# Minibinder design against a Cd(II)/Pb(II)-responsive transcriptional regulator

The target is a Cd(II)/Pb(II)-responsive transcriptional regulator from Pseudomonadota.

Target sequence: MRIGELAQSCCVDADTIRFYEKRGLLPPPQRQSNGYRSFDTQHVERLAFIRHCRALDMSLAEIQRLLDAGSHPDADCGDINALIDNHLDTLRQRIASMQALEQQLQALRSRCGEHRAVEACGILNELTAVAIGSVSDGAGVEIGPGADDGAGER

Starting binder sequence: SAELERAARAVLRIFRDPARLGFTEQDIRDAYEVIRDDFPDVTLEELIRRLDDILADPVFRRVLARR

Structure prediction before any mutation:
């Protein structure tokens, strides 16, 4: 099948398929006599695997290591186990960071449980105080990014 | 440069969330070679600079450094 058919079948942009080919994540397609790329069921299965790993938030480097391990059936599975364990640890750290951010926002919200004038607002006073402390220390207090709406949903 | 913005979005579409997933300068170079025929007036240096501007968020870098 041509790249357009593969892209439609796997719900992956043709540019992404070409990138995966260049990166070595996909085997090179056969070339037809007219120069067009010809992809087969092996490419469909490989793309589905890559898509699944990406949905688990795996990096391209991690996916490459899984694909390399799969090419060596006699290799020790310990490298695969270590890769998955490291990925789980990364995910646990991200979860803990999001939980810590949630607790900070809850504490901030609780400082102003009633309607008050903005000058008396505990939330604004706390954010201002932390910002001033960060400037004098040179160590920034980082507020969570406003771009966690999933940039890939479009 | 509208063409530069479109080229940057095409690269970001390839990676979905490169700031979270360890997107490297080499990955940008590889993606540029894939898309360069569609954006003939966009240089690699302009694209790298624009993507660095888009991805330069200290909060994301802190989160990613821990992951």
């Amino acid at each position: 099948m041509r790249i357009g058919e593969l892209a439609q079948s796997c719900c992956v942009d043709a540019d992404t398929i070409r990138f995966y080919e260049k990166r070595g994540l996909l085997p090179p397609p056969q070339r037809q006599s007219n120069g067009y790329r010809s992809f087969d069921t092996q490419h469909v299965e490989r793309l589905a695997f890559i898509r699944h790993c990406r949905a688990l938030d795996m990096s391209l480097a991690e996916i490459q290591r899984l694909l390399d391990a799969g090419s060596h059936p006699d290799a020790d599975c310990g490298d695969i186990n270590a890769l998955i364990d490291n990925h789980l640890d990364t995910l646990r750290q991200r979860i803990a960071s999001m939980q810590a951010l949630e607790q900070q926002l809850q504490a901030l919200r609780s400082r102003c449980g009633e309607h008050r004038a903005v000058e008396a607002c505990g939330i604004l006073n706390e954010l201002t105080a932390v910002a001033i402390g960060s400037v004098s220390d040179g160590a920034g207090v980082e507020i969570g990014p406003g771009a966690d709406d999933g940039a890939g949903e479009r | 440069s509208a063409e530069l913005e479109r080229a940057a979005r095409a690269v970001l579409r390839i990676f979905r969330d490169p700031a979270r997933l360890g997107f490297t300068e080499q990955d940008i170079r590889d993606a540029y070679e894939v898309i360069r025929d569609d954006f003939p007036d966009v240089t690699l240096e302009e694209l790298i600079r624009r993507l660095d501007d888009i991805l330069a968020d200290p909060v994301f870098r802190r989160v990613l450094a821990r992951r």

All structures and outcomes described here are model predictions, not experimental measurements.

## Position 18 and the second helix

The first mutant changes proline 18 to isoleucine, in the binder's first helix, and is predicted to associate with the target more readily than the starting design. The start has no reliable docked arrangement, whereas Ile18 rests against the target's Phe19, Tyr20 and Leu60 and hydrogen-bonds through its backbone to the target's Arg54. A branched hydrocarbon plausibly suits this nonpolar patch, and the mutant becomes the running best.

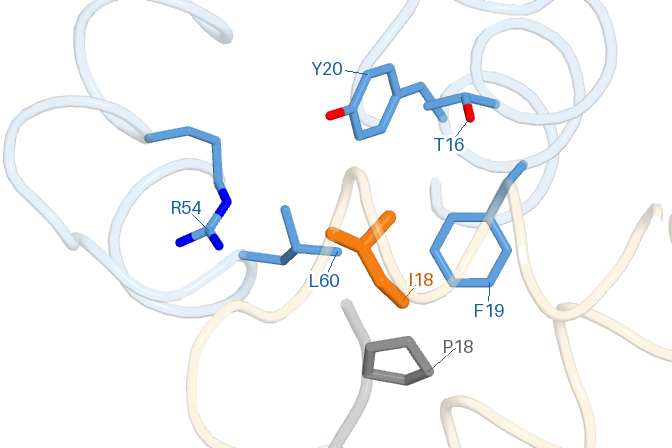
Proline 18 to isoleucine near the target's Phe19, Tyr20, Arg54 and Leu60, with the old side chain in gray laid onto the new pose, the new one in orange and target residues in blue. Dashes in these pictures mark polar contacts in a single prediction; the text goes by what most predictions agree on, which may be fewer bonds.

Modelling suggests that changing valine 34 to serine, in the second helix, costs the binder affinity. Val34 lies against the target's Asp15, Arg18 and Phe19, but with serine the model cannot place the binder confidently. The smaller, polar side chain probably covers this surface poorly, so valine stays.

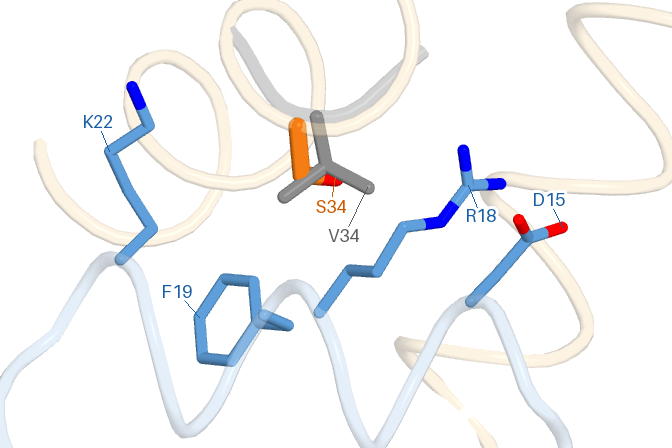
Valine 34 to serine, laid onto the earlier pose beside the target's Asp15, Arg18, Phe19 and Lys22.

Alanine 31 to proline yields a binder predicted to grip the target far less firmly than the running best. Ala31 touches the target's Phe19 from the second helix, and the mutant has no dependable pose. Proline cannot donate a helical hydrogen bond and likely distorts this segment.

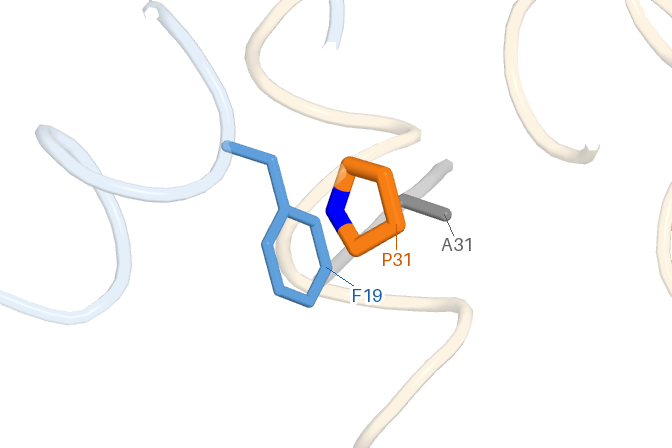
Alanine 31 to proline, laid onto the earlier pose beside the target's Phe19.

The mutant changing aspartate 38 to tyrosine is expected to associate much less readily. Further along the same helix, Asp38 forms a salt bridge with the target's Arg18, despite sitting near the target's negative Asp15. With tyrosine, docking becomes uncertain, perhaps because the bridge is forfeited or the ring is too bulky.

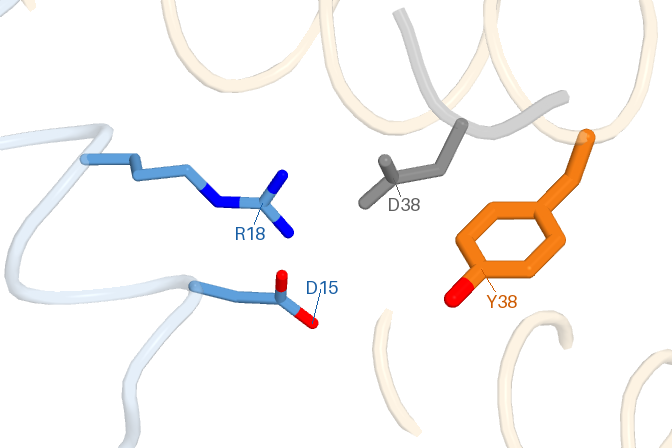
Aspartate 38 to tyrosine, laid onto the earlier pose beside the target's Asp15 and Arg18.

## Positions 15 and 33

Modelling suggests that the binder gains a great deal of affinity on changing phenylalanine 15 to leucine. Neither side chain at this first-helix position touches the target consistently. Elsewhere, the binder's Arg16 loses a salt bridge to the target's Asp13, and Ile18 leaves the target's Tyr20. The contacts do not explain the gain, although leucine may let the binder's own helices fit together better. This mutant is the new running best.

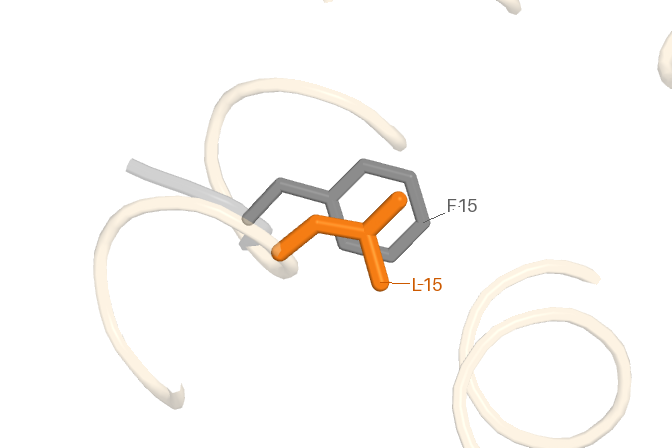
Phenylalanine 15 to leucine, with no target residue close enough to be drawn.

Glutamate 33 to lysine gives a binder with a far weaker predicted grip. Glu33, in the second helix, lies along the target's Lys22, which the new lysine only grazes, probably because the positive charges repel. The binder's Arg13 also loses a salt bridge to the target's Asp15, although Ile18 regains the target's Tyr20. Glutamate is retained.

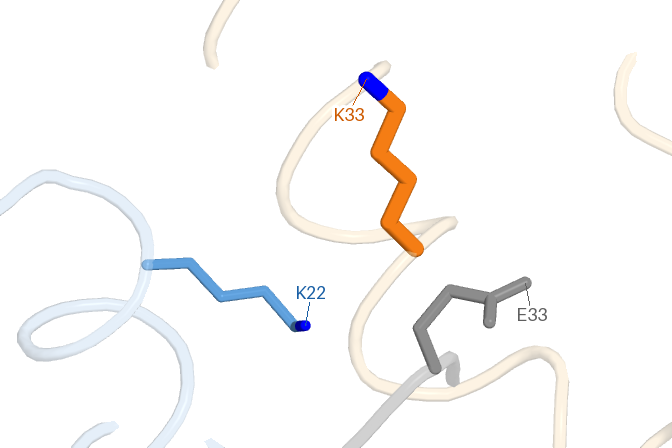
Glutamate 33 to lysine beside the target's Lys22.

## The end of the first helix

The mutant changing isoleucine 18 to leucine is predicted to associate far less readily than the running best. Ile18 contacts the target's Phe19 and Leu60 and bonds through its backbone to Arg54, yet its isomer leaves the binder without a convincing pose. Because the two are similarly hydrophobic, the site appears to select for shape, perhaps isoleucine's branch next to the backbone.

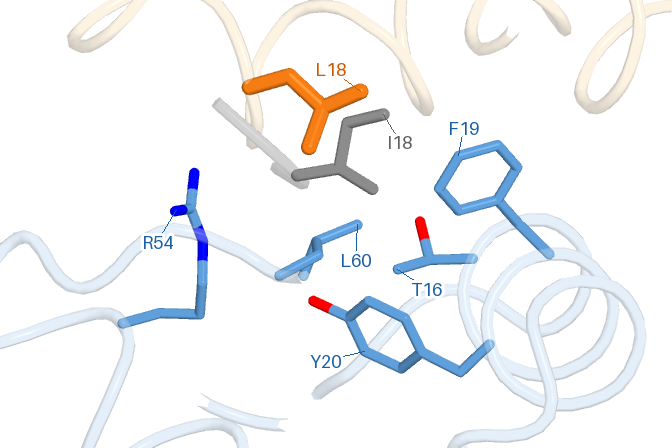
Isoleucine 18 to leucine near the target's Phe19, Tyr20, Arg54 and Leu60.

Modelling also suggests a large loss of affinity on changing isoleucine 18 to glutamine. Gln18 still reaches the target's Leu60 but gives up Phe19 and the bond to Arg54, while the neighbouring binder residue Asp17 releases the target's Thr16. New contacts from the binder's Leu15 to the target's Phe19, and from Asp30 to the target's Arg23, do not compensate. Glutamine seems to offer neither the shape nor the nonpolar surface of isoleucine, which stays.

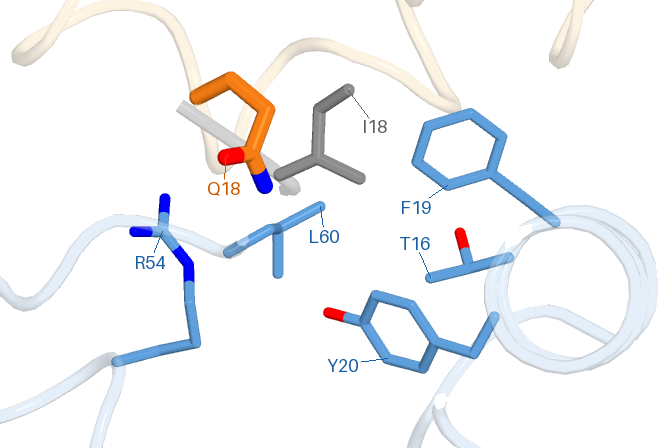
Isoleucine 18 to glutamine near the target's Phe19, Tyr20, Arg54 and Leu60.

Aspartate 17 to glutamate yields a binder expected to hold the target much less firmly. Glu17 preserves the packing on the target's Thr16 and the backbone bond to its Arg54, and it escapes the like charge of the target's Asp13. It loses aspartate's hydrogen bond to Thr16, however, suggesting that an extra methylene carries the carboxylate out of position.

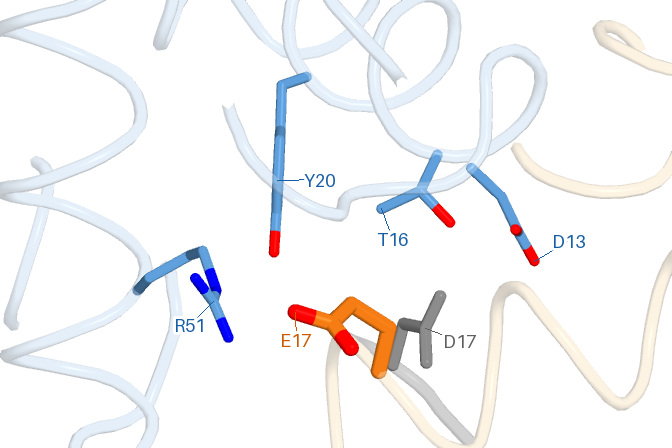
Aspartate 17 to glutamate near the target's Asp13, Thr16, Tyr20 and Arg51.

The mutant changing isoleucine 14 to leucine is predicted to associate far less readily. Ile14 sits against the target's Asp15 and Phe19, whereas Leu14 keeps Phe19 and trades Asp15 for Thr16. Elsewhere, the binder's Arg13, Ile18 and Ala31 lose their contacts with the target's Asp15, Arg54 and Phe19, respectively. Isoleucine's shape apparently helps seat both helices, and it is kept.

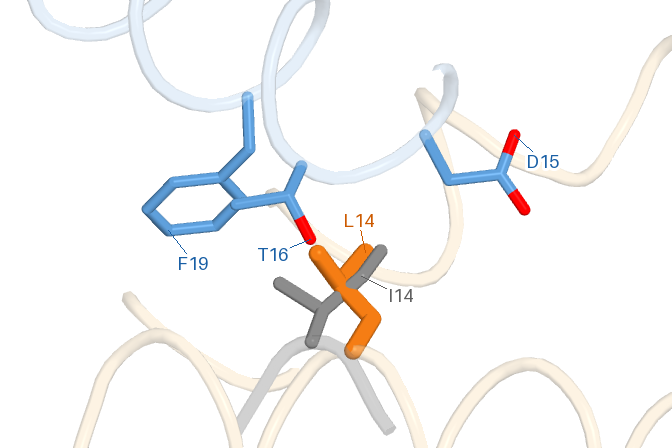
Isoleucine 14 to leucine near the target's Asp15, Thr16 and Phe19.

## The second helix and the connecting loop

Modelling suggests that the binder loses much of its affinity on changing isoleucine 35 to asparagine. Ile35 merely brushes the target's Asp15, yet the mutant cannot be docked with confidence. So faint a contact hardly explains this result. Isoleucine may instead support the binder's fold, a role for which a polar residue with low helical propensity is ill suited.

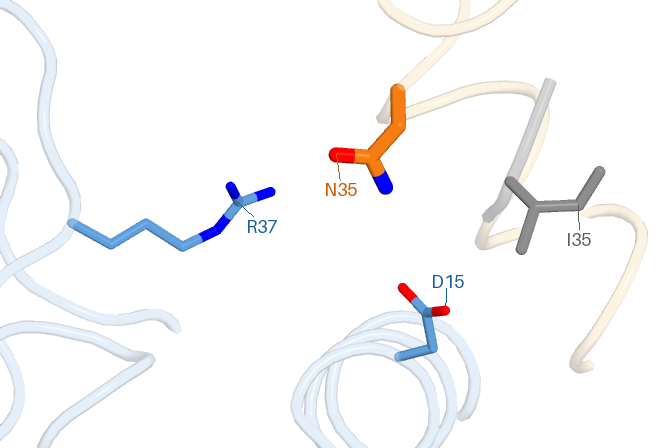
Isoleucine 35 to asparagine, laid onto the earlier pose near the target's Asp15 and Arg37.

Leucine 21 to aspartate yields a binder predicted to grip the target more firmly than the running best. The position lies in the loop between the first two helices, and neither residue makes a persistent target contact, so the contacts leave the gain unexplained. Aspartate may simply suit the loop better, as it often does in turns. The edit is carried forward.

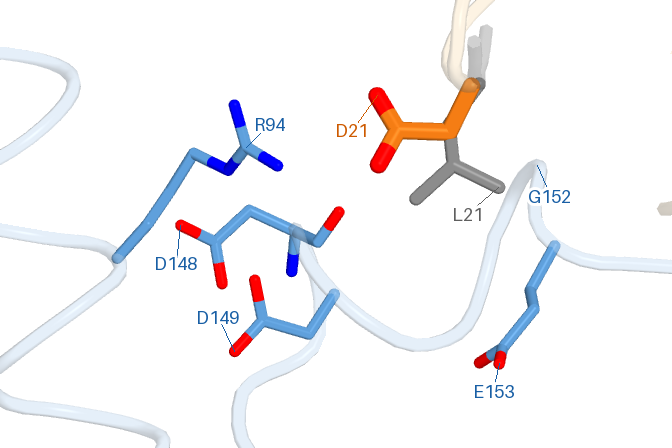
Leucine 21 to aspartate near the target's Arg94, Asp148, Asp149 and Glu153.

The mutant changing aspartate 27 to phenylalanine is expected to associate much less readily. Asp27, early in the second helix, forms a salt bridge with the target's Arg23, against which the phenyl ring can only lean. The binder's Asp17 also loses the target's Thr16, and Ile18 its bond to the target's Arg54. Charge pairing appears more useful here than aromatic bulk, so aspartate remains.

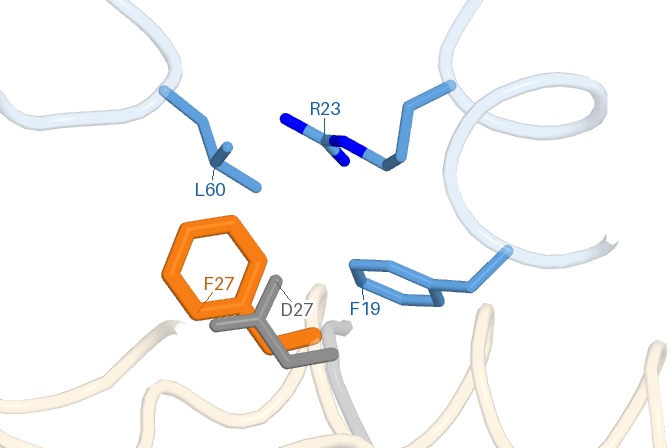
Aspartate 27 to phenylalanine near the target's Phe19, Arg23 and Leu60.

## The first helix and position 26

Modelling suggests a steep fall in affinity on changing isoleucine 14 to asparagine. In place of Ile14's packing against the target's Asp15 and Phe19, the mutant offers no trustworthy pose. Together with the leucine mutant, this implies that the position needs both nonpolar character and a particular shape.

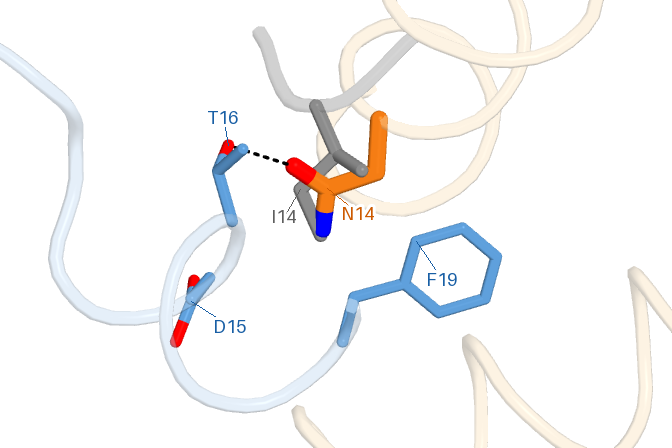
Isoleucine 14 to asparagine near the target's Asp15, Thr16 and Phe19.

Glutamine 26 to methionine gives a binder predicted to grip about as firmly as the running best. Both side chains, near the start of the second helix, only skim the target's Arg23, which probably leaves their chemistry little influence. The edit is not adopted.

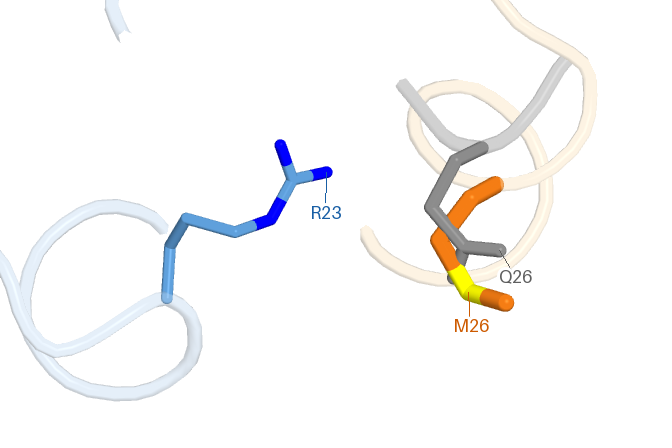
Glutamine 26 to methionine beside the target's Arg23.

The mutant changing aspartate 17 to glycine is predicted to associate far less readily. Gly17 keeps the backbone bond to the target's Arg54 but has no side chain to pack against or hydrogen-bond with the target's Thr16. As with glutamate, the Thr16 bond seems to be worth more than relief from the target's negative Asp13, and aspartate stays.

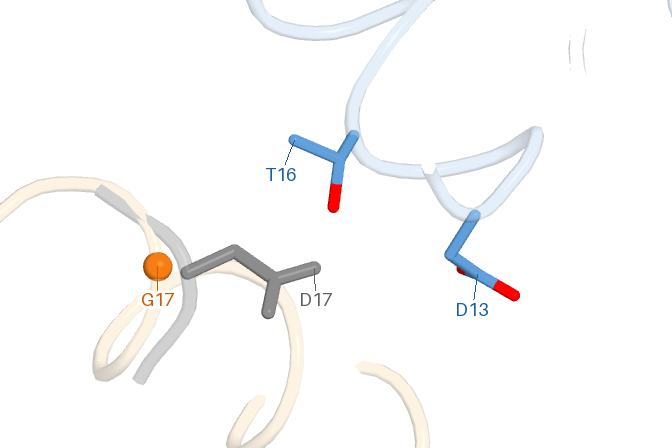
Aspartate 17 to glycine near the target's Asp13 and Thr16.

Modelling suggests that changing isoleucine 18 to tryptophan greatly lowers affinity. The indole spreads across the target's Tyr20, Arg54, Ser59, Leu60 and Ile63, but the binder shifts, and this position loses Phe19 and its backbone bond to Arg54. The binder's Asp17 and Arg20 leave the target's Thr16 and Asp57, while Leu15 and Asp30 make the same new contacts as in the glutamine mutant. The large ring apparently wins its broader footprint by displacing its neighbours, and the edit is discarded.

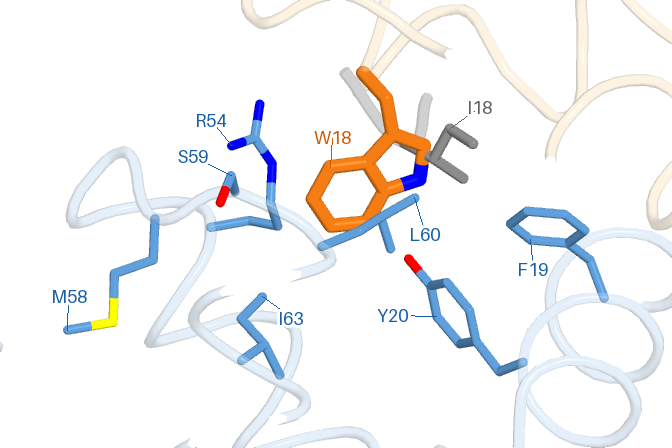
Isoleucine 18 to tryptophan near the target's Tyr20, Arg54, Ser59, Leu60 and Ile63, with the old binder laid onto the new pose.

Arginine 13 to tyrosine yields a binder with a much weaker predicted hold on the target. In the running best, Arg13 reaches from the first helix to form a salt bridge with the target's Asp13, whereas tyrosine only rests against it. The pose moves: the binder's Asp17 hydrogen-bonds to the target's Tyr20 instead of Thr16, Ile18 loses its backbone bond, and Arg20 approaches the like charge of the target's Arg54. The salt bridge probably helps keep the helix in register, and arginine is retained.

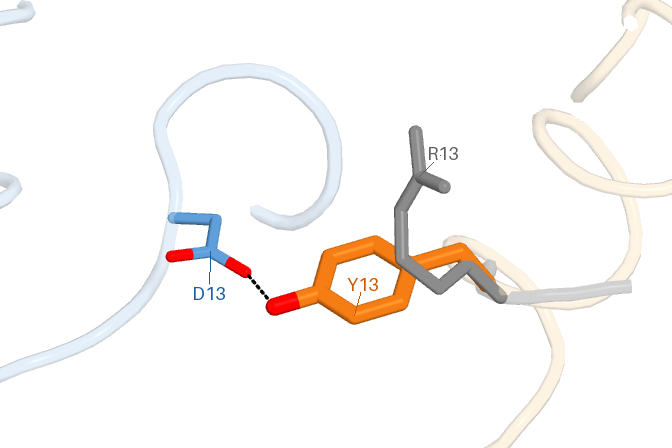
Arginine 13 to tyrosine beside the target's Asp13, with the old binder laid onto the new pose.

## The interface as a whole

The best design overall combines proline 18 to isoleucine, phenylalanine 15 to leucine and leucine 21 to aspartate. It is predicted to bind far better than the start, with a confidently modelled interface.

Final binder sequence: SAELERAARAVLRILRDIARDGFTEQDIRDAYEVIRDDFPDVTLEELIRRLDDILADPVFRRVLARR

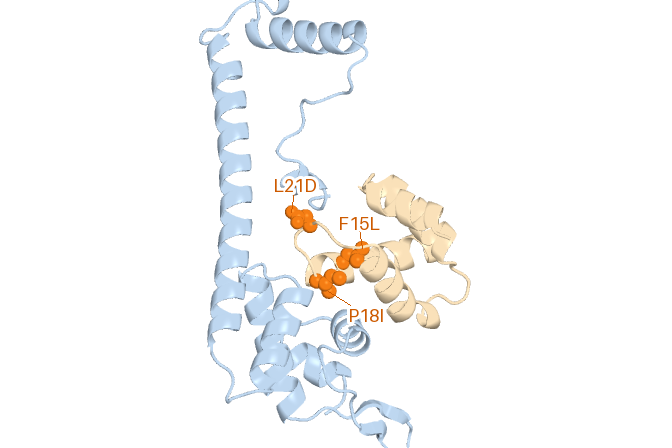
The final complex, with the target in pale blue, the binder in pale orange and the side chains that differ from the start as orange spheres.

The predictions favor a binder that surrounds the target's Phe19 with compact nonpolar side chains: isoleucine at 14 and 18, alanine at 31 and valine at 34. Ile18 also reaches the target's Leu60, and the backbones of Asp17 and Ile18 bond to the target's Arg54. Position 17 does best with aspartate, whose short side chain hydrogen-bonds to the target's Thr16.

Around this centre, the predictions favor complementary charges. The binder's Arg13 and Arg20 pair with the target's Asp13 and Asp57, Asp27 and Asp30 pair with its Arg23, and Glu33 lies along its Lys22, although positions 20 and 30 are untested. Leu15, Asp21 and Ile35 are preferred despite little or no target contact, as is Asp38, whose salt bridge is absent from the final model. Position 26 tolerates methionine.

The predictions argue against proline at 18 or 31, polar replacements at 14, 18, 34 or 35, aromatic rings in place of the charges at 13, 27 or 38, lysine at 33, glycine at 17 and tryptophan at 18. Even leucine for isoleucine at 14 or 18, or glutamate for aspartate at 17, is disfavored, which suggests that this target demands exact shape and reach as well as the appropriate chemistry.